# A nanobody against a Clostridium DUF4176 protein

The nanobody covered a helical face of its target, a DUF4176 domain-containing protein from Clostridium, where leucines and aromatic rings lie between charged side chains. It also reached the neighbouring strands. All structures here were predicted, and effects on binding were estimated from their interface scores rather than measured.

Target sequence: MEDKLLPLGSVVDLIGTKEKIVIIGRGPIEKIDNIEQFFDYVGCLYPQGVNPNQQIVFNKEDINTVIFKGYSDAEEDRLNELYLEWIATLKIPKGSIHYNKASSY

Starting nanobody, numbered sequentially along the chain: QVQLAETGGGLVQPGGARTLSCAASESLFKLFTMGWYRQAPGKPRELVAEINSFGRTKYGDSLKGRFTISRDNAANTVNLQMNNLAPEDTALYYCNAKLDLMGSALEYWGQGTQVTVSS

Predicted structure:
Amino acid sequence: MEDKLLPLGSVVDLIGTKEKIVIIGRGPIEKIDNIEQFFDYVGCLYPQGVNPNQQIVFNKEDINTVIFKGYSDAEEDRLNELYLEWIATLKIPKGSIHYNKASSY
Amino acid sequence: QVQLAETGGGLVQPGGARTLSCAASESLFKLFTMGWYRQAPGKPRELVAEINSFGRTKYGDSLKGRFTISRDNAANTVNLQMNNLAPEDTALYYCNAKLDLMGSALEYWGQGTQVTVSS
């Protein structure tokens, strides 16, 4: 069974870092070195919050610990179903995690 | 899967009116931007009207004042009221639904309903 995406507002840390990240979006598409790539999540640093000049993209495989799971209800469940349909038709390659300030907005 | 079913097409006299309706099979209908597009033979598909989840509307440039889009979130329907129809409005009319996802959008299309305006 495919794991659901974490809800918005979830807090995680990533493998290889102790930084806490708040999930603010799912399914971002980033253009890195002129190649469009998709990721499972986009987040910001906890507790500082959104930095419009820097955002952190990552995938479920990059998560070490789920510290807090955000709000979820039936609308979140249905959105996850639509998201899976979107992924199944997407022709953009999945990106790999990296922390490069020049590639983030 | 989101399914869109258009109704209301057919033959109409010049100067006439017609309402197209689109029924959506989607519980998150209220979150979608709904729209109508049309394609005449030999022409590219063009925007007729769209209405976002907040009720804000946008119309194609050549259609100002003659067409009105509305939605009923309780009924999961979007309607296009077309007035003062002319032969140049003859086209296949498509219902469209979009849900924005972080720089991309889920997009769904109906099969289309033909509107033919004959003199």
């Amino acid at each position: 069974m495919e794991d659901k995406l974490l809800p918005l507002g979830s807090v995680v840390d990533l493998i290889g870092t102790k930084e806490k990240i708040v999930i603010i979006g799912r399914g971002p598409i980033e253009k890195i070195d002129n190649i469009e790539q998709f990721f499972d999540y986009v987040g910001c640093l906890y507790p500082q919050g959104v930095n419009p000049n820097q955002q952190i993209v990552f995938n479920k495989e990059d998560i070490n610990t789920v510290i807090f799971k955000g709000y979820s209800d039936a609308e979140e469940d249905r959105l996850n179903e639509l998201y899976l349909e979107w992924i199944a038709t997407l022709k953009i390659p999945k990106g790999s995690i990296h922390y490069n300030k020049a590639s983030s907005y | 899967q989101v399914q869109l079913a258009e109704t209301g097409g057919g033959l109409v006299q010049p100067g006439g009116a017609r309402t197209l309706s689109c029924a959506a099979s989607e519980s998150l209908f209220k979150l979608f931007t709904m729209g109508w597009y049309r394609q005449a033979p030999g022409k590219p598909r063009e925007l007729v009207a769209e209405i976002n989840s907040f009720g804000r509307t946008k119309y194609g440039d050549s259609l100002k004042g003659r067409f009105t889009i509305s939605r009923d979130n309780a009924a999961n329907t979007v309607n296009l009221q077309m007035n003062n129809l002319a032969p140049e409005d003859t086209a296949l009319y498509y219902c469209n639904a979009k849900l924005d996802l972080m720089g991309s959008a889920l997009e769904y299309w109906g099969q289309g309903t033909q509107v033919t305006v004959s003199s």

In CDR1, Glu26 and Lys30 formed salt bridges with target Arg78 and Glu75, and Leu28 rested against target Glu75, Arg78 and Leu79. CDR3 extended from the target's Trp86 to its strands. Every swap was in the nanobody and was made on the working design, the best up to that point.

## 1. Leu101Phe/Ala105Pro

In CDR3, Leu101 lay against target Trp86, while Ala105 had no consistent contact. The swaps were predicted to boost binding, and this became the working design. Phe101 reached target Leu79, Leu82 and Tyr83 as well as Trp86, which Pro105 only grazed. The broad ring probably filled this hydrophobic patch better, though proline may also have steadied the loop.

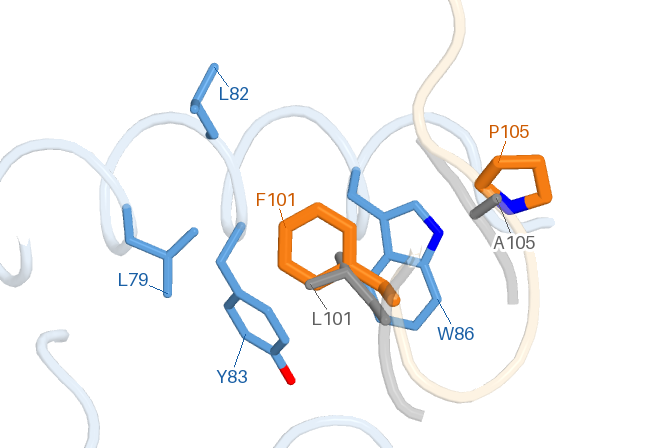
Leu101Phe/Ala105Pro beside target Leu79, Leu82, Tyr83 and Trp86, with old side chains gray, new ones orange and target residues blue. Throughout, dashed lines are the polar contacts of just the one model drawn; some don't hold up in repeat predictions, and the text doesn't count them.

## 2. Phe32Trp/Leu106Ile

Phe32 in CDR1 touched target Leu82, and Leu106 in CDR3 covered target Leu82, Glu85 and Trp86. Computed binding went down. Trp32 kept its contact, but Ile106 missed Glu85, and the nanobody's Leu99 came away from Leu82. Both replacements were hydrophobic, so the problem was probably shape.

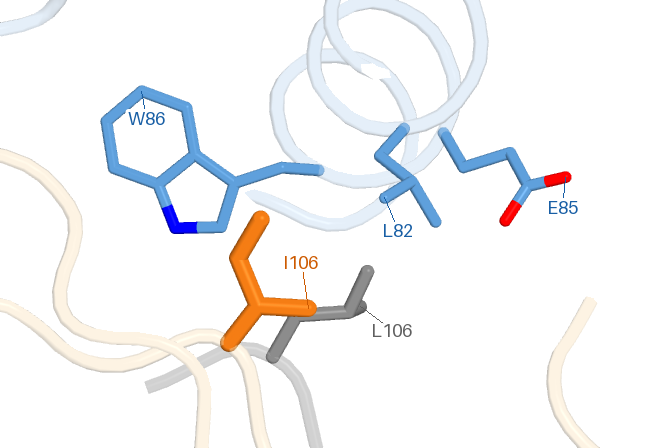
Leu106Ile with target Leu82, Glu85 and Trp86.

## 3. Lys30Tyr/Ser104Gly

Lys30 paired with target Glu75, and Ser104 hydrogen-bonded to target Trp86 through both backbone and side chain. The modelled interaction got stronger, and both swaps joined the working design. Tyr30 hydrogen-bonded to Glu75 and lay against it, perhaps burying more surface than the flexible lysine. Gly104 kept the backbone bond, and the nanobody's Gln1 gained one to target Glu85.

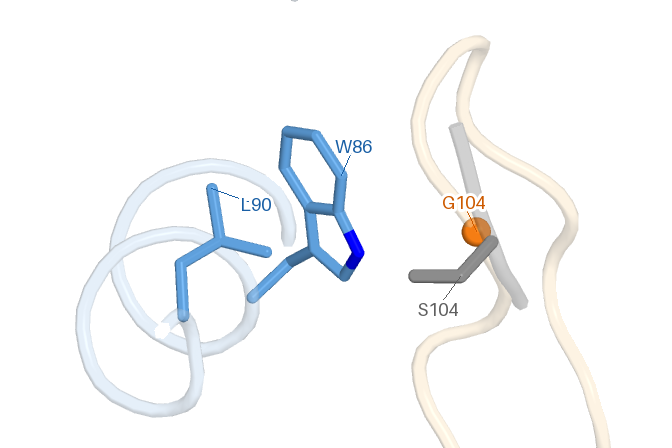
Ser104Gly near target Trp86 and Leu90.

## 4. Gly104Trp/Tyr108Asn

These CDR3 residues both made hydrogen bonds, Gly104 to target Trp86 and Tyr108 to target Glu85. The variant was inferior by the score. Trp104 kept its bond and added packing against Trp86, but Asn108, probably too short, made no lasting contact. The nanobody's Met102 also lost target Arg26.

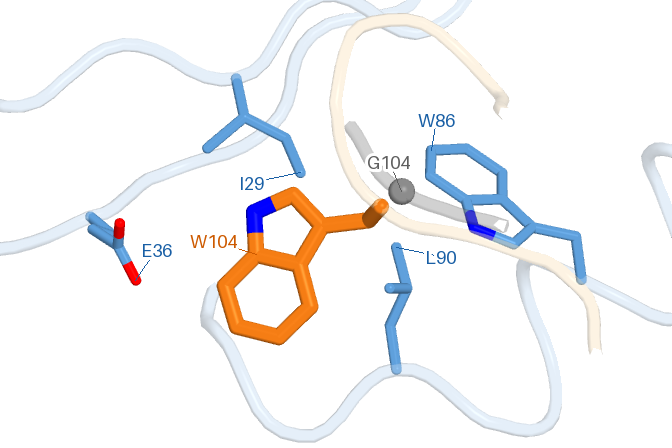
Gly104Trp among target Ile29, Glu36, Trp86 and Leu90.

## 5. Tyr30Lys/Phe32Met/Phe101Leu/Met102Ile

Tyr30 engaged target Glu75, Phe32 touched target Leu82, and Phe101 filled the hydrophobic patch. Met102 lay across target Gly25, Arg26, Pro28 and Val42. Predicted affinity was lower. Lys30 restored the salt bridge and Ile102 kept most of the strand contacts, but Met32 disengaged and Leu101 merely brushed target Leu79 and Tyr83. Thinner coverage of the helical face is a likely cause.

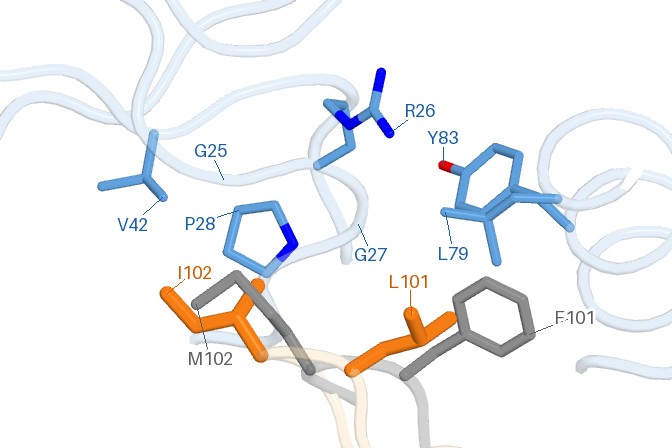
Met102Ile and Phe101Leu with target Gly25 through Pro28, Val42, Leu79 and Tyr83.

## 6. Ser53Ala/Met102Ala

Ser53 in CDR2 had no regular partner, whereas Met102 spread over the target's strands. Computed binding was essentially unchanged, and the working design stood. Ala53 also stayed clear. Ala102 retained target Pro28 and made a backbone-to-backbone hydrogen bond with target Arg26, which may have offset the lost packing.

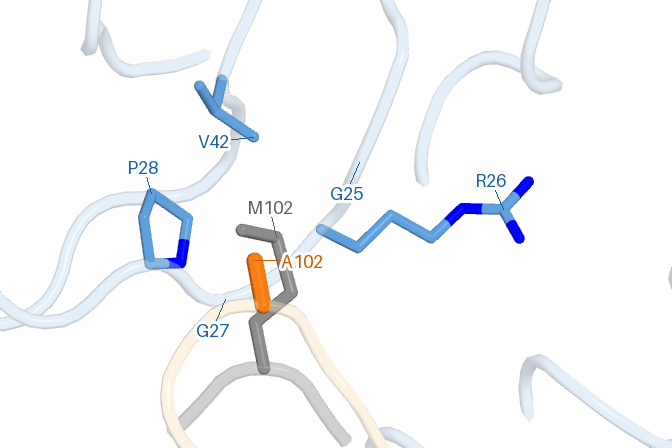
Met102Ala beside target Gly25 through Pro28 and Val42.

## 7. Gly104Ser/Pro105Ala

Gly104 bonded to target Trp86 through its backbone, and Pro105 touched that residue lightly. Restoring the starting residues left predicted affinity about level, so neither swap was kept. Ser104 supplied a side-chain hydrogen bond instead, and Ala105 still grazed the ring. This suggests that the earlier gains owed more to Phe101 and Tyr30.

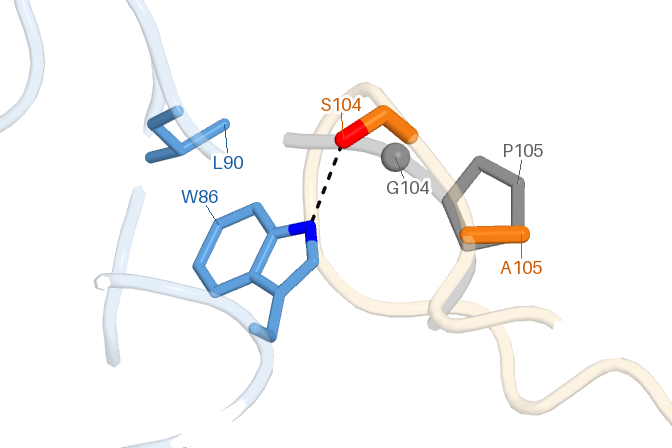
Gly104Ser/Pro105Ala near target Trp86 and Leu90.

## 8. Phe32Tyr/Leu106Phe

Phe32 and Leu106 shared target Leu82, with Leu106 also covering target Glu85 and Trp86. The modelled interaction weakened. Tyr32 hardly reached Leu82, and Phe106 left it while picking up target Thr89. The bond from the nanobody's Gly104 to Trp86 also disappeared. The larger side chains seem to have fitted less well around Leu82.

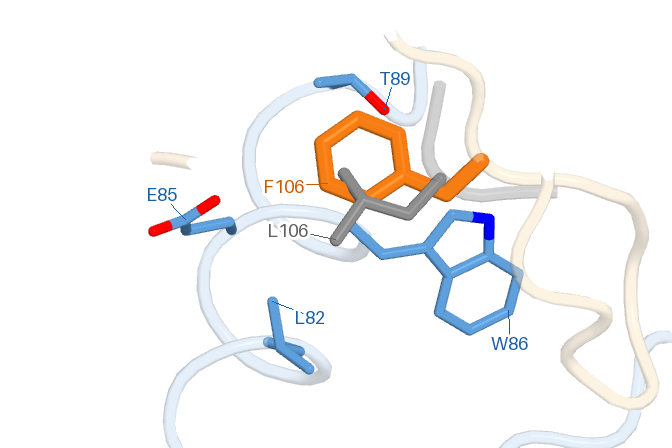
Leu106Phe with target Leu82, Glu85, Trp86 and Thr89.

## 9. Phe101Tyr/Gly104Glu/Leu106Glu/Tyr108Phe

Phe101 and Leu106 covered the target's hydrophobic patch, while Gly104 and Tyr108 bonded to target Trp86 and Glu85. Computed binding fell sharply. Glu104 kept the backbone bond, but Glu106 put a negative charge beside Glu85, and Phe108 lacked the hydroxyl that had bonded there. Tyr101 hydrogen-bonded to the backbone of target Leu82 and Tyr83 but stopped packing against the patch's leucines. Charge repulsion and lost hydrophobic contact probably both contributed.

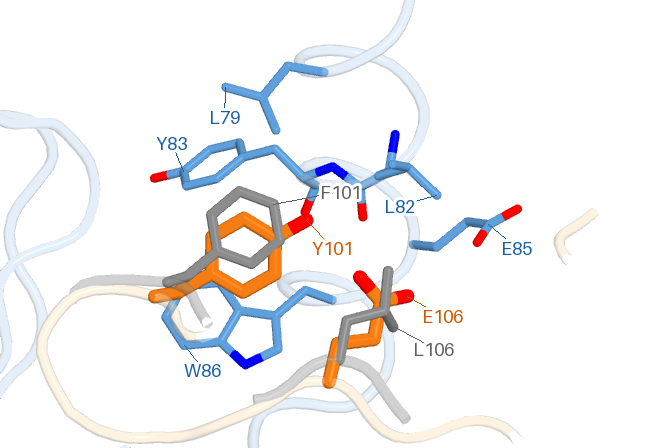
Phe101Tyr and Leu106Glu with target Leu79, Leu82, Tyr83, Glu85 and Trp86.

## 10. Ser27Gly/Phe32Tyr/Phe101Tyr/Leu106Ser

Ser27 in CDR1 skimmed target Arg78, while Phe32, Phe101 and Leu106 surrounded target Leu82. These swaps were predicted to diminish binding greatly. Gly27 and Ser106 had no persistent contacts, and the new tyrosines made only glancing ones. The added hydroxyls were probably ill suited to such a greasy surface, and serine too small to replace leucine.

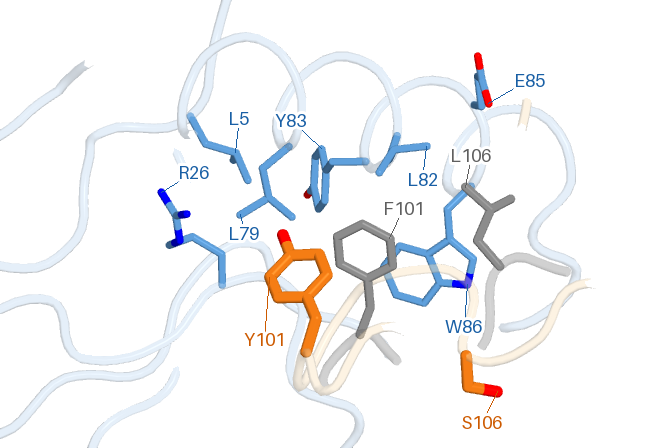
Phe101Tyr and Leu106Ser near target Leu79, Leu82, Tyr83, Glu85 and Trp86.

## 11. Phe101Leu/Gly104Val/Leu106Val/Tyr108Lys

Phe101 and Leu106 spanned target Leu82 and Trp86, with Gly104 bonded to Trp86 and Tyr108 to target Glu85. Predicted affinity was much lower, even though Lys108 formed a salt bridge with Glu85 and Val104 reached target Ile29. Leu101 and Val106 both lost Leu82, suggesting that gains at the rim could not make up for smaller side chains at the centre.

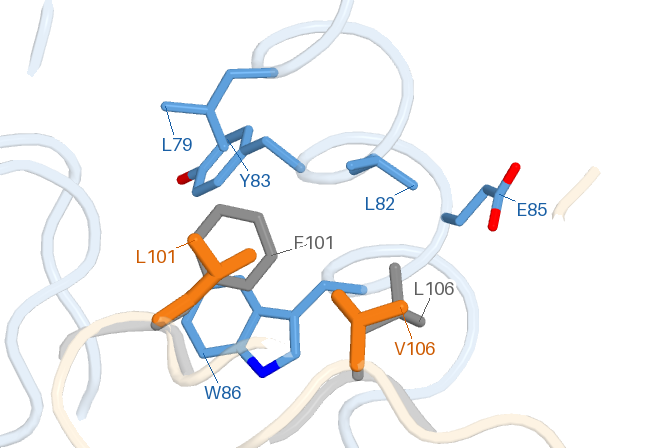
Phe101Leu and Leu106Val facing target Leu79, Leu82, Tyr83, Glu85 and Trp86.

## 12. Glu26Pro/Tyr30Ile/Leu99Gly/Gly104Arg

Glu26 and Tyr30 tied CDR1 to target Arg78 and Glu75. In CDR3, Leu99 touched target Leu82 and Gly104 bonded to target Trp86. The variant was far inferior by the score, and its placement on the target was too uncertain to read contacts from. Removing CDR1's polar anchors along with a hydrophobic side chain may have been too much at once.

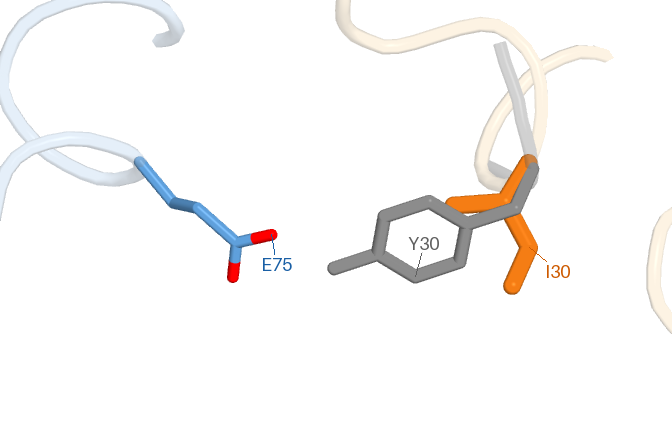
Tyr30Ile near target Glu75, with the variant superimposed on the working design's pose.

## 13. Ser27Gly/Tyr30Leu/Gly103Ser/Gly104Lys

Ser27 brushed target Arg78, and Tyr30 held target Glu75. Gly103 skimmed target Gly27, Ile29 and Trp86, next to the bond from Gly104 to Trp86. The modelled interaction became much weaker. Lys104 gained a salt bridge to target Glu36 and contacts with target Ile29 and Ile92, but both new CDR1 residues were disengaged. Ser103 only grazed Ile29, and the nanobody's Met102 lost most of its contacts. Leucine could not hydrogen-bond to Glu75, and the CDR3 tip may have been displaced.

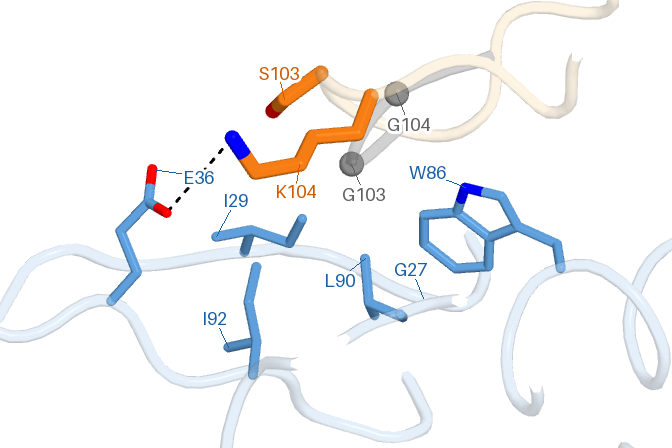
Gly104Lys and Gly103Ser among target Gly27, Ile29, Glu36, Trp86 and Ile92.

## 14. Ser27Thr/Gly103Leu/Gly104Val/Tyr108Phe

Ser27 and Gly103 made light contacts with target Arg78 and the strand region, respectively, while Gly104 and Tyr108 bonded to target Trp86 and Glu85. Computed binding dropped steeply. Thr27 behaved like serine, and Val104 reached target Ile29 and Leu90. However, Leu103 found no stable partner and Phe108 could not bond to Glu85. That missing bond and crowding in the glycine-rich turn are both plausible causes.

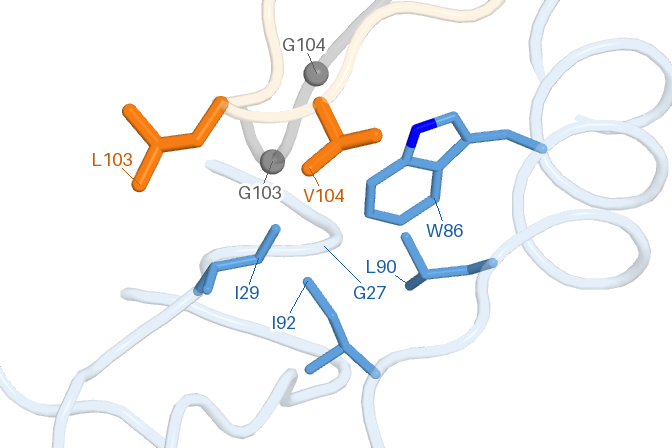
Gly104Val and Gly103Leu near target Gly27, Ile29, Trp86, Leu90 and Ile92.

## 15. Phe101Leu/Pro105Ala

Phe101 contacted target Leu79, Leu82, Tyr83 and Trp86, and Pro105 grazed Trp86. Reverting both was predicted to diminish binding substantially. Leu101 held only Trp86, and the nanobody's Phe32 and Leu99 lost Leu82. Since Pro105Ala was tolerated in variant 7, the missing ring was the likelier cause, and it may have been supporting its neighbours too.

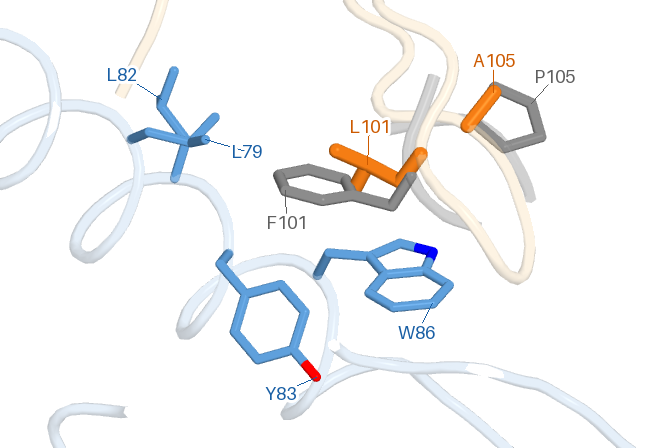
Phe101Leu/Pro105Ala with target Leu79, Leu82, Tyr83 and Trp86.

## 16. Phe32Met/Phe101Leu

Both phenylalanines rested on target Leu82, with Phe101 extending across the surrounding patch. The result was a far weaker modelled interaction. Met32 disengaged, Leu101 scarcely touched target Leu79 and Tyr83, and Gly104 lost its bond to target Trp86. This again pointed to a need for the ring at 101. The contacts do not explain why variant 5, which included both swaps, suffered less.

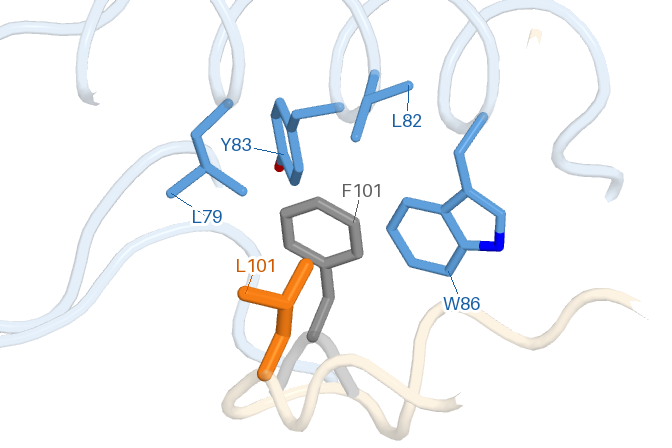
Phe101Leu facing target Leu79, Leu82, Tyr83 and Trp86.

## 17. Phe54Tyr/Arg56Ile/Asp100Tyr/Met102Ala

Phe54 and Arg56 in CDR2 and Asp100 in CDR3 had no consistent contacts, while Met102 lay over the target's strands. Predicted affinity was higher, and all the swaps were carried forward. Ala102 again touched target Pro28 and bonded backbone to backbone with target Arg26, and the backbone bond to target Trp86 passed from Gly104 to Pro105. The other new residues stayed off the target. Met102Ala had brought no gain in variant 6, so the contacts leave this improvement unexplained.

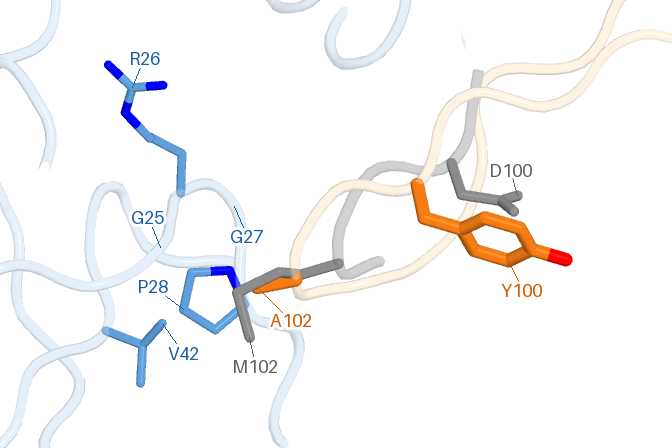
Met102Ala and Asp100Tyr with target Gly25 through Pro28 and Val42.

## What this target wants from a binder

Variant 17 was the best design overall, far superior to the start by the score and with a confidently predicted interface.

Final nanobody: QVQLAETGGGLVQPGGARTLSCAASESLFYLFTMGWYRQAPGKPRELVAEINSYGITKYGDSLKGRFTISRDNAANTVNLQMNNLAPEDTALYYCNAKLYFAGGPLEYWGQGTQVTVSS

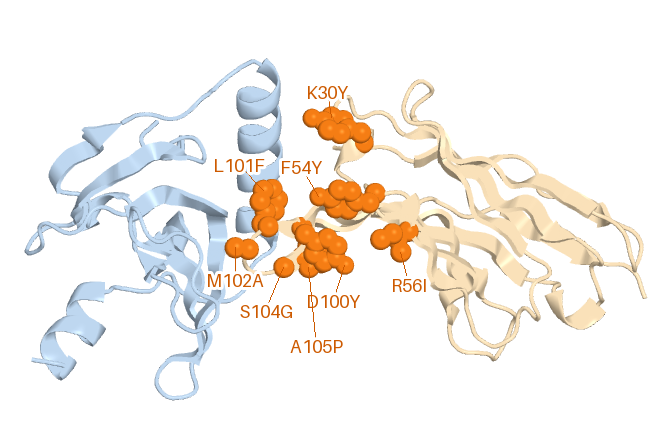
The final complex, with the target pale blue, the nanobody pale orange and side chains that differ from the start as orange spheres.

The predictions favor close hydrophobic coverage of target Leu79, Leu82, Tyr83 and Trp86, with phenylalanine at nanobody position 101 and leucines at 99 and 106. At the charged rim, they favor keeping Glu26 opposite target Arg78, Leu28 alongside, and tyrosines at 30 and 108 to hydrogen-bond with target Glu75 and Glu85. Small residues suit the CDR3 tip, where Ala102 and Gly103 bonded to the backbone of target Arg26 and Gly27, and either glycine or serine served at 104.

Although the swaps always came in combinations, the predictions argue against leucine or tyrosine at 101, replacing Phe32 or Leu106, and above all placing an acid beside target Glu85. Variants with larger residues at 103 or 104, or without the hydroxyl at 108, also fared worse. New contacts at the edge never made up for a loosened grip on the hydrophobic centre in these models.